Engineer: The target is YqfC, a sporulation protein from Bacillota. Its sequence is: MLLIDKNQLFVKDYKEILMMDQNLFKIQMDQYCLCVRGEKLEIYYYDQNEIRLNGHVKVIEYDENRV

The starting design is a 94-residue minibinder: DKMARIAERMIRRYEEELAGMSSSEAKDVAKFAIEVAKIIRDKIKAAKSQRSKNRFLQYLQKLRNAYSKAMANPGKYAEFFKTARKIKELALNN

Co-folded model of the target and the binder:
Amino acid sequence: MLLIDKNQLFVKDYKEILMMDQNLFKIQMDQYCLCVRGEKLEIYYYDQNEIRLNGHVKVIEYDENRV
Amino acid sequence: DKMARIAERMIRRYEEELAGMSSSEAKDVAKFAIEVAKIIRDKIKAAKSQRSKNRFLQYLQKLRNAYSKAMANPGKYAEFFKTARKIKELALNN
Repeated sequence: MLLIDKNQLFVKDYKEILMMDQNLFKIQMDQYCLCVRGEKLEIYYYDQNEIRLNGHVKVIEYDENRV
Repeated sequence: DKMARIAERMIRRYEEELAGMSSSEAKDVAKFAIEVAKIIRDKIKAAKSQRSKNRFLQYLQKLRNAYSKAMANPGKYAEFFKTARKIKELALNN
């Protein structure tokens, strides 16, 4: 589940963080990969089930797993 | 532990980048970044509370930011080492 605001992104029920850069986050969800592109992206809160990002989110792409 | 795996993926990526580097100065930056990231990874694995894990993740992100700035601008290598030494000290001292 995603909650989106200009300066924040809440990602619930994530499986894995594949990439963590200021300009790009790749987050594995159950059946798709979430690609978050932006500027000054940082995790300000995380636990086993939720990640909360700060920063300027420019693009969010859903990359469905093949098959 | 999902949080320790973030550090492990970062270490693996930096090791791959190091293998492709030709500049001895860039290699030194990558080697120190890897050293500090490994310390933080081990601290995340050992942390008993979510608050401590969050603190070490913040250190990891600061290290990543300093490394990325150095890779984009060699004039920032000295700043990287200063920042990374502070991060290493903070991680070792909790």

Where does it sit?

Analyst: It covers two stretches of the target, Y14 to Q22 and L41 to Q48, both mostly strand. Binder helix 1 lies mainly along the first, while helix 3 follows the second and reaches across to target M20 and Q22. The structures and outcomes here are computed, so they are plausible guesses rather than measurements.

Engineer: The start is our first incumbent. What do the binder changes K53->F and L60->S do?

Analyst: Predicted binding is essentially unchanged, so the incumbent stays. F53 rests against target Y46, which lysine only grazes, while the small S60 gives up most of leucine's contact with target M20. The gain and loss may offset each other.

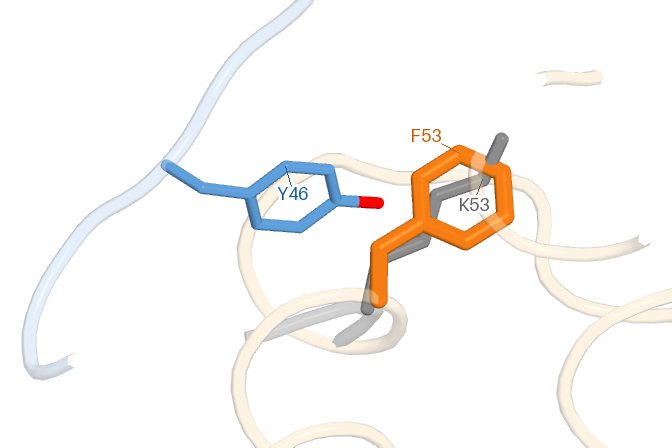
K53->F beside target Y46, with the old side chain gray, the new one orange and target residues blue. Dashes in these pictures mark polar contacts in a single prediction; a bond that most other predictions lack is treated as absent in the text.

Engineer: What about Q50->M with Q61->L?

Analyst: The pair is computed to be unfavorable. In the incumbent, binder Q50 and Q61 hydrogen-bond to the backbone of target Y46 and I43, respectively. Hydrophobic replacements cannot keep those bonds, a possible cause, but the variant's placement is too uncertain to describe its contacts.

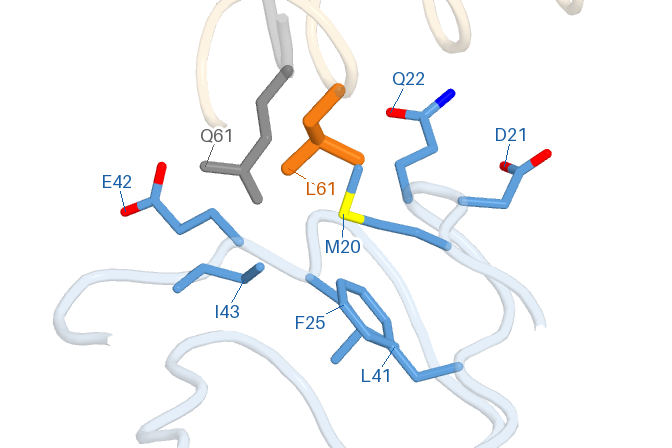
Q61->L with target residues including M20, E42 and I43.

Engineer: And R13->E with R64->K?

Analyst: The modelled interaction holds about level, and neither change is kept. Binder position 13 loses only a glancing contact with target M19 and M20. K64 still lies against target M20 and D21, without arginine's hydrogen bonds to the M20 and L41 backbone, so those bonds seem dispensable.

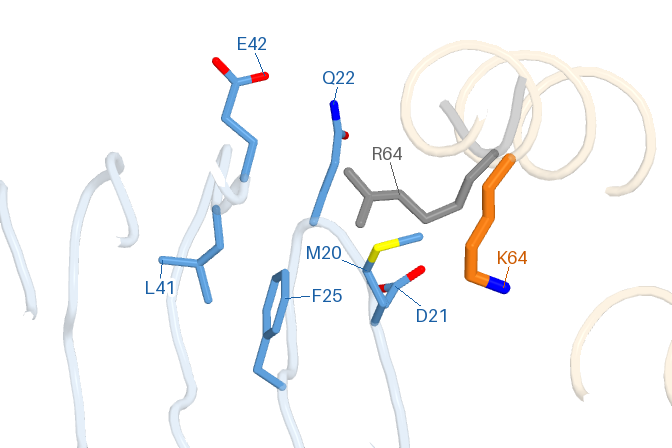
R64->K near target M20, D21 and L41.

Engineer: How does R64->D fare alone?

Analyst: Predicted binding is about unchanged, and the incumbent stands. Aspartate loses arginine's contacts and puts a negative charge near target D21. The contacts don't explain why that is tolerated.

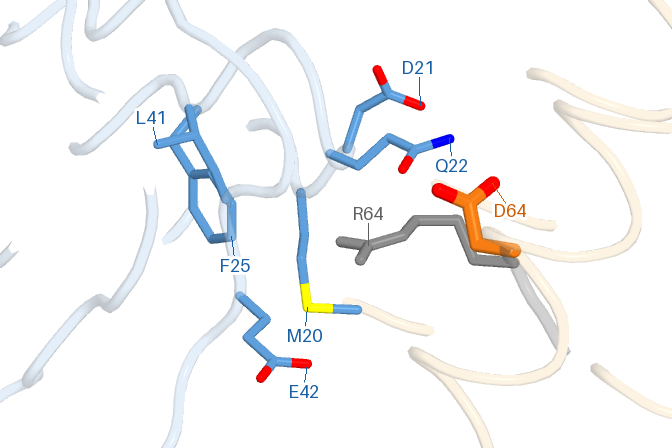
R64->D near target M20, D21 and Q22.

Engineer: What happens with K53->V and Q61->H?

Analyst: Predicted binding is greatly reduced, and no reliable arrangement of the complex emerges. In the incumbent, binder K53 hardly reaches target Y46, whereas Q61 nestles among target M20, E42 and I43. That makes position 61 the likelier cause, though the trial doesn't separate them.

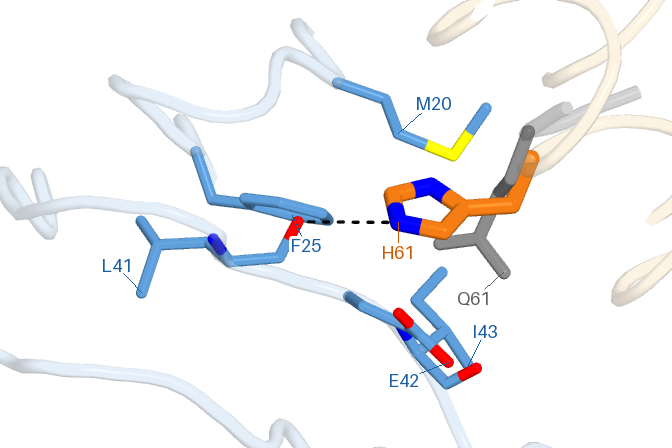
Q61->H among target M20, E42 and I43.

Engineer: What does I6->V do?

Analyst: The modelled interaction gets stronger, and this becomes the incumbent. Valine, one carbon smaller, keeps isoleucine's contacts with target I17 and M20. Elsewhere, binder N54 gains contact with target Y45, and binder R9 loses its salt bridge to target E16. These shifts don't clearly account for the gain.

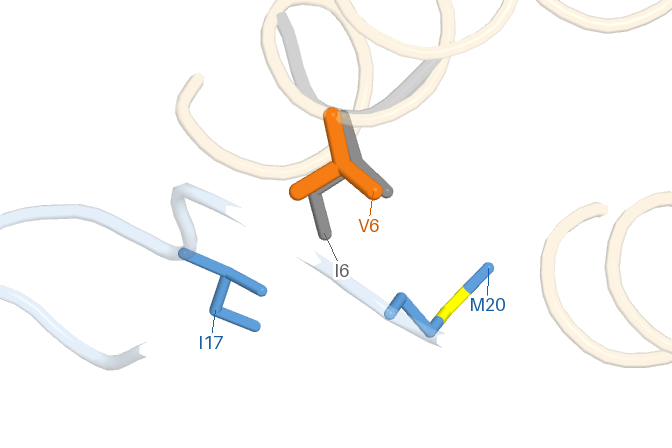
I6->V against target I17 and M20.

Engineer: With V6 in place, what about M3->L and R9->I?

Analyst: Predicted binding is roughly unchanged, so both are dropped. L3 stays on target Y46 and adds a hydrogen bond to it through its own backbone, but loses target I17. I9 keeps arginine's contact with target L18 and also touches E16. Other contacts come and go, suggesting an even trade.

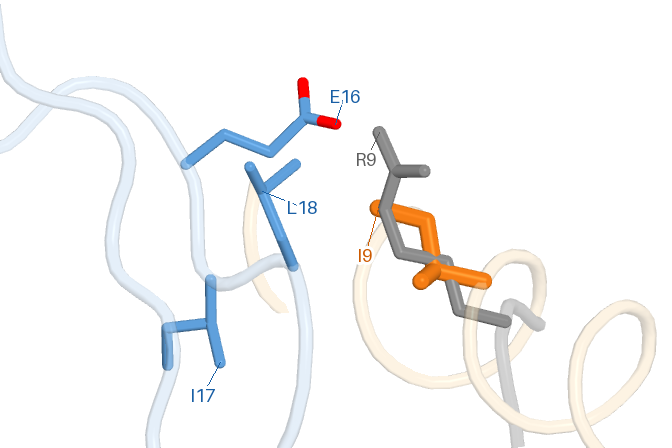
R9->I beside target E16, I17 and L18.

Engineer: And Q61->N with R64->S?

Analyst: The modelled interaction gets much weaker. Asparagine keeps the amide but is one methylene shorter. It still touches target M20 and E42, yet no longer reaches I43, whose backbone also loses its bond from binder Q58. S64 retains a hydrogen bond to the target M20 backbone without arginine's packing. Lost reach at position 61 is a plausible cause.

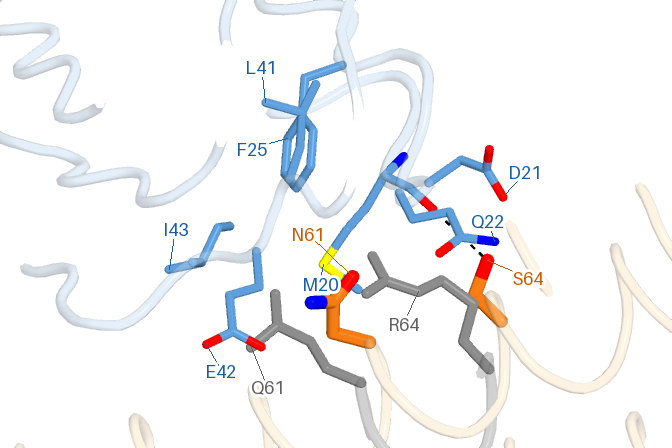
Q61->N and R64->S with target M20, D21, E42 and I43.

Engineer: How about R64->S with K69->D?

Analyst: This pair is computed to be favorable, and both join the incumbent. S64 again bonds to the target M20 backbone. D69 hydrogen-bonds to target Q22, where lysine has no lasting contact, and binder S68 gains a bond to target D21. Neither change is isolated, but serine is evidently acceptable here, which adds suspicion to Q61->N in the previous trial.

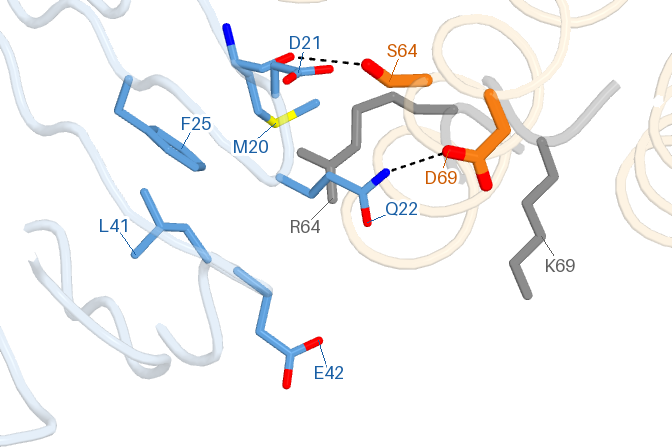
R64->S and K69->D with target M20, D21 and Q22.

Engineer: What does R9->M do to that design?

Analyst: Predicted binding is reduced, so arginine stays. Methionine touches target L18 and M19 but cannot form the salt bridge to E16. That may be the cost, although the earlier variant with I9 holds level. Its incumbent lacks the bridge already, which could explain the difference.

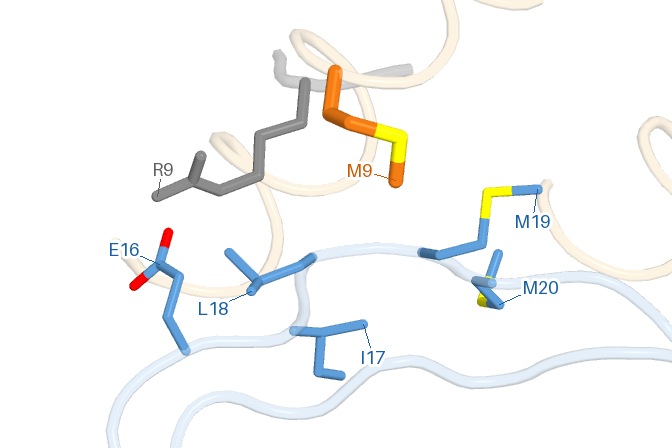
R9->M near target E16, L18 and M19.

Engineer: What about V6->M with L57->A?

Analyst: Predicted binding is greatly improved, making this the incumbent. Where valine meets target I17 and M20, the longer, flexible M6 spans I17, L18, M19 and M20. A57 withdraws from target M20 and I43 and keeps Y46. Binder D1 also gains hydrogen bonds to target Y46 and Q48. Since both old side chains meet M20, shrinking one may make room for lengthening the other, but the credit belongs to the pair.

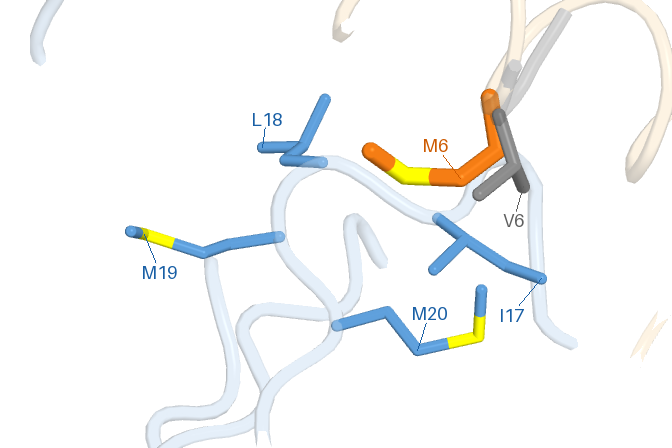
V6->M along target I17, L18, M19 and M20.

Engineer: And Q50->F with N54->W?

Analyst: The pair is computed to be strongly unfavorable. The rings spread further over the target, F50 across D47 and Q48, and W54 from I43 to Y46. However, both original amides hydrogen-bond to the target Y46 backbone, and those bonds vanish along with binder D1's contacts. Broader packing seems a poor substitute for pairing with the backbone's polar groups.

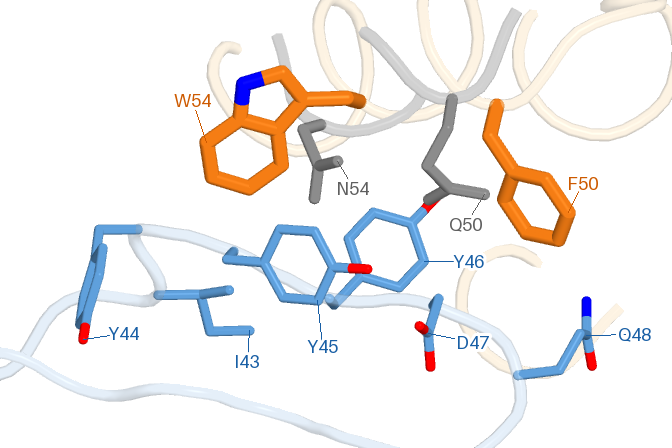
Q50->F and N54->W along target I43 to Q48.

Engineer: How do R5->L and K53->E fare?

Analyst: The modelled interaction gets much weaker. L5 loses arginine's salt bridge and scarcely reaches target E16, while E53 still lies against target Y46. Binder R9 loses its bond to the target I17 backbone, and binder D1 leaves Y46. The missing bridge, the reversed charge at 53, or both could be responsible.

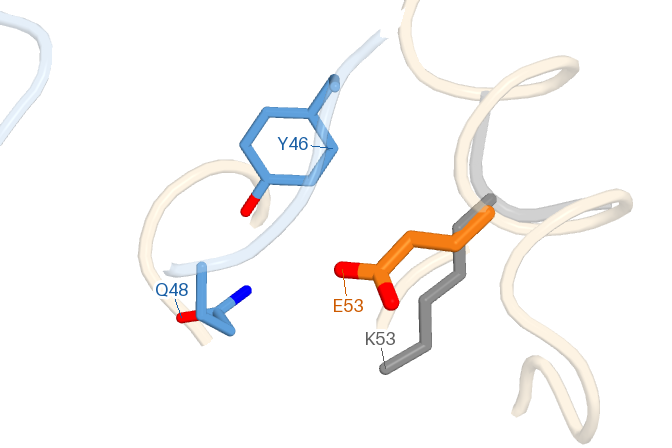
K53->E beside target Y46 and Q48.

Engineer: What happens with M6->L and G75->N?

Analyst: Predicted binding is about unchanged, and the incumbent stays. Leucine keeps target I17, L18 and M20 but misses M19. Binder position 75 lies in a loop and makes no stable contact as either residue.

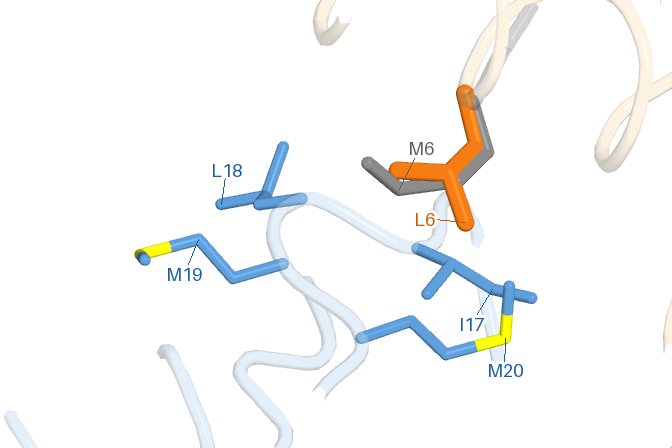
M6->L along target I17 to M20.

Engineer: And M6->L by itself?

Analyst: It is computed to be about neutral, so methionine remains. Leucine again covers target I17, L18 and M20. The M19 contact therefore looks optional, and the loop change in the previous trial apparently masks nothing.

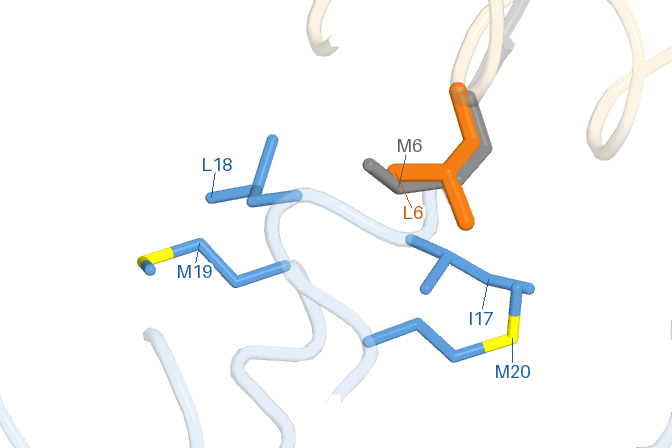
M6->L with target I17, L18, M19 and M20.

Engineer: What about M6->I with Q50->L?

Analyst: Predicted binding is sharply reduced. Isoleucine, which branches close to the backbone, keeps target I17, M19 and M20 but misses L18. L50 lies against target Y45 and D47 without glutamine's bond to the Y46 backbone, and binder D1 loses its contacts. Either change may contribute, though every variant replacing Q50 so far falls behind.

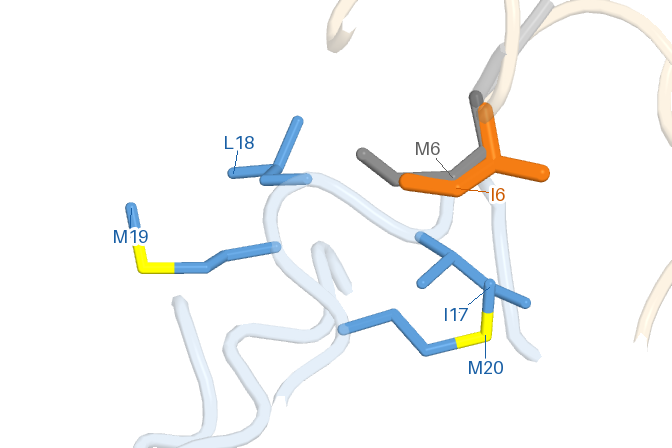
M6->I along target I17 to M20.

Engineer: What does L60->W do?

Analyst: It is computed to be highly unfavorable. Tryptophan touches target M20 as leucine does, but packing is lost between binder D1 and target Y46, binder R5 and target E16, and binder M6 and target L18. The bulky ring may disturb how helix 1 sits. That would fit the small serine being tolerated here in the first trial.

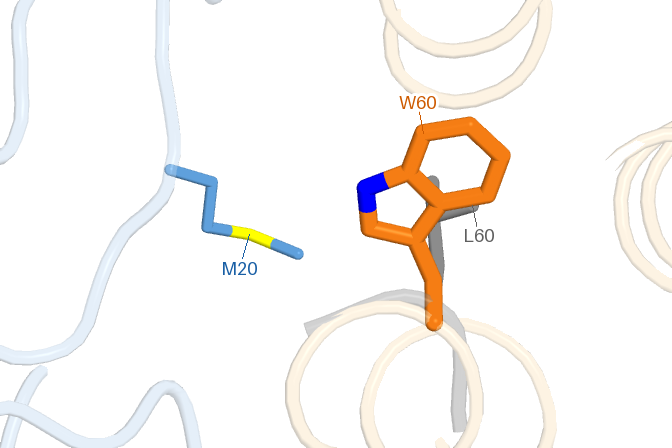
L60->W beside target M20.

Engineer: And R5->K with K53->D?

Analyst: The modelled interaction gets weaker, so the incumbent stays. K5 keeps the positive charge but has no steady hold on target E16, perhaps lacking the reach of arginine's guanidinium group. D53 still touches target Y46, and binder R9 again loses its bond to the target I17 backbone. As before, losing R5 can't be separated from putting an acid at 53.

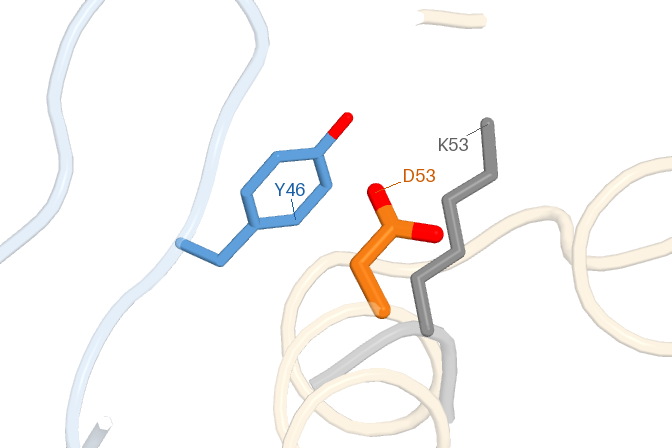
K53->D beside target Y46.

Engineer: Which design ranks highest overall?

Analyst: The one that differs from the start by I6->M, L57->A, R64->S and K69->D. Its predicted binding is greatly improved over the start, and its interface is modelled with confidence. Its sequence is: DKMARMAERMIRRYEEELAGMSSSEAKDVAKFAIEVAKIIRDKIKAAKSQRSKNRFAQYLQKLSNAYSDAMANPGKYAEFFKTARKIKELALNN

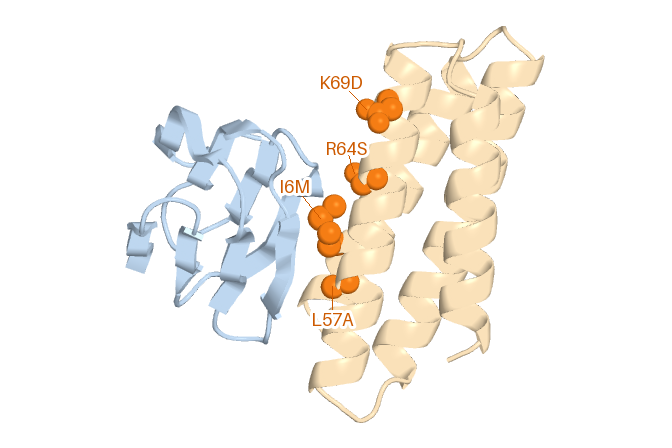
The whole final complex, with the target pale blue, the binder pale orange and side chains that differ from the start as orange spheres.

Engineer: So what does this target want from a binder?

Analyst: The predictions favor a well-fitted hydrophobic center around target I17 to M20. That means methionine or leucine at binder position 6, paired with a small alanine at 57, and no bulky tryptophan at 60.

Around that center, they favor amides that hydrogen-bond to the target's backbone: binder Q50 and N54 to Y46, and binder Q61 to I43. Every variant replacing one of these ranks lower, though each carries another change too. Arginines at binder 5 and 9 are favored opposite target E16. Position 64 is permissive, and serine there does well alongside an aspartate at 69 that reaches target Q22.

The predictions argue against trading those amides for hydrophobic bulk, shortening Q61, or combining the loss of R5 with an acid at 53.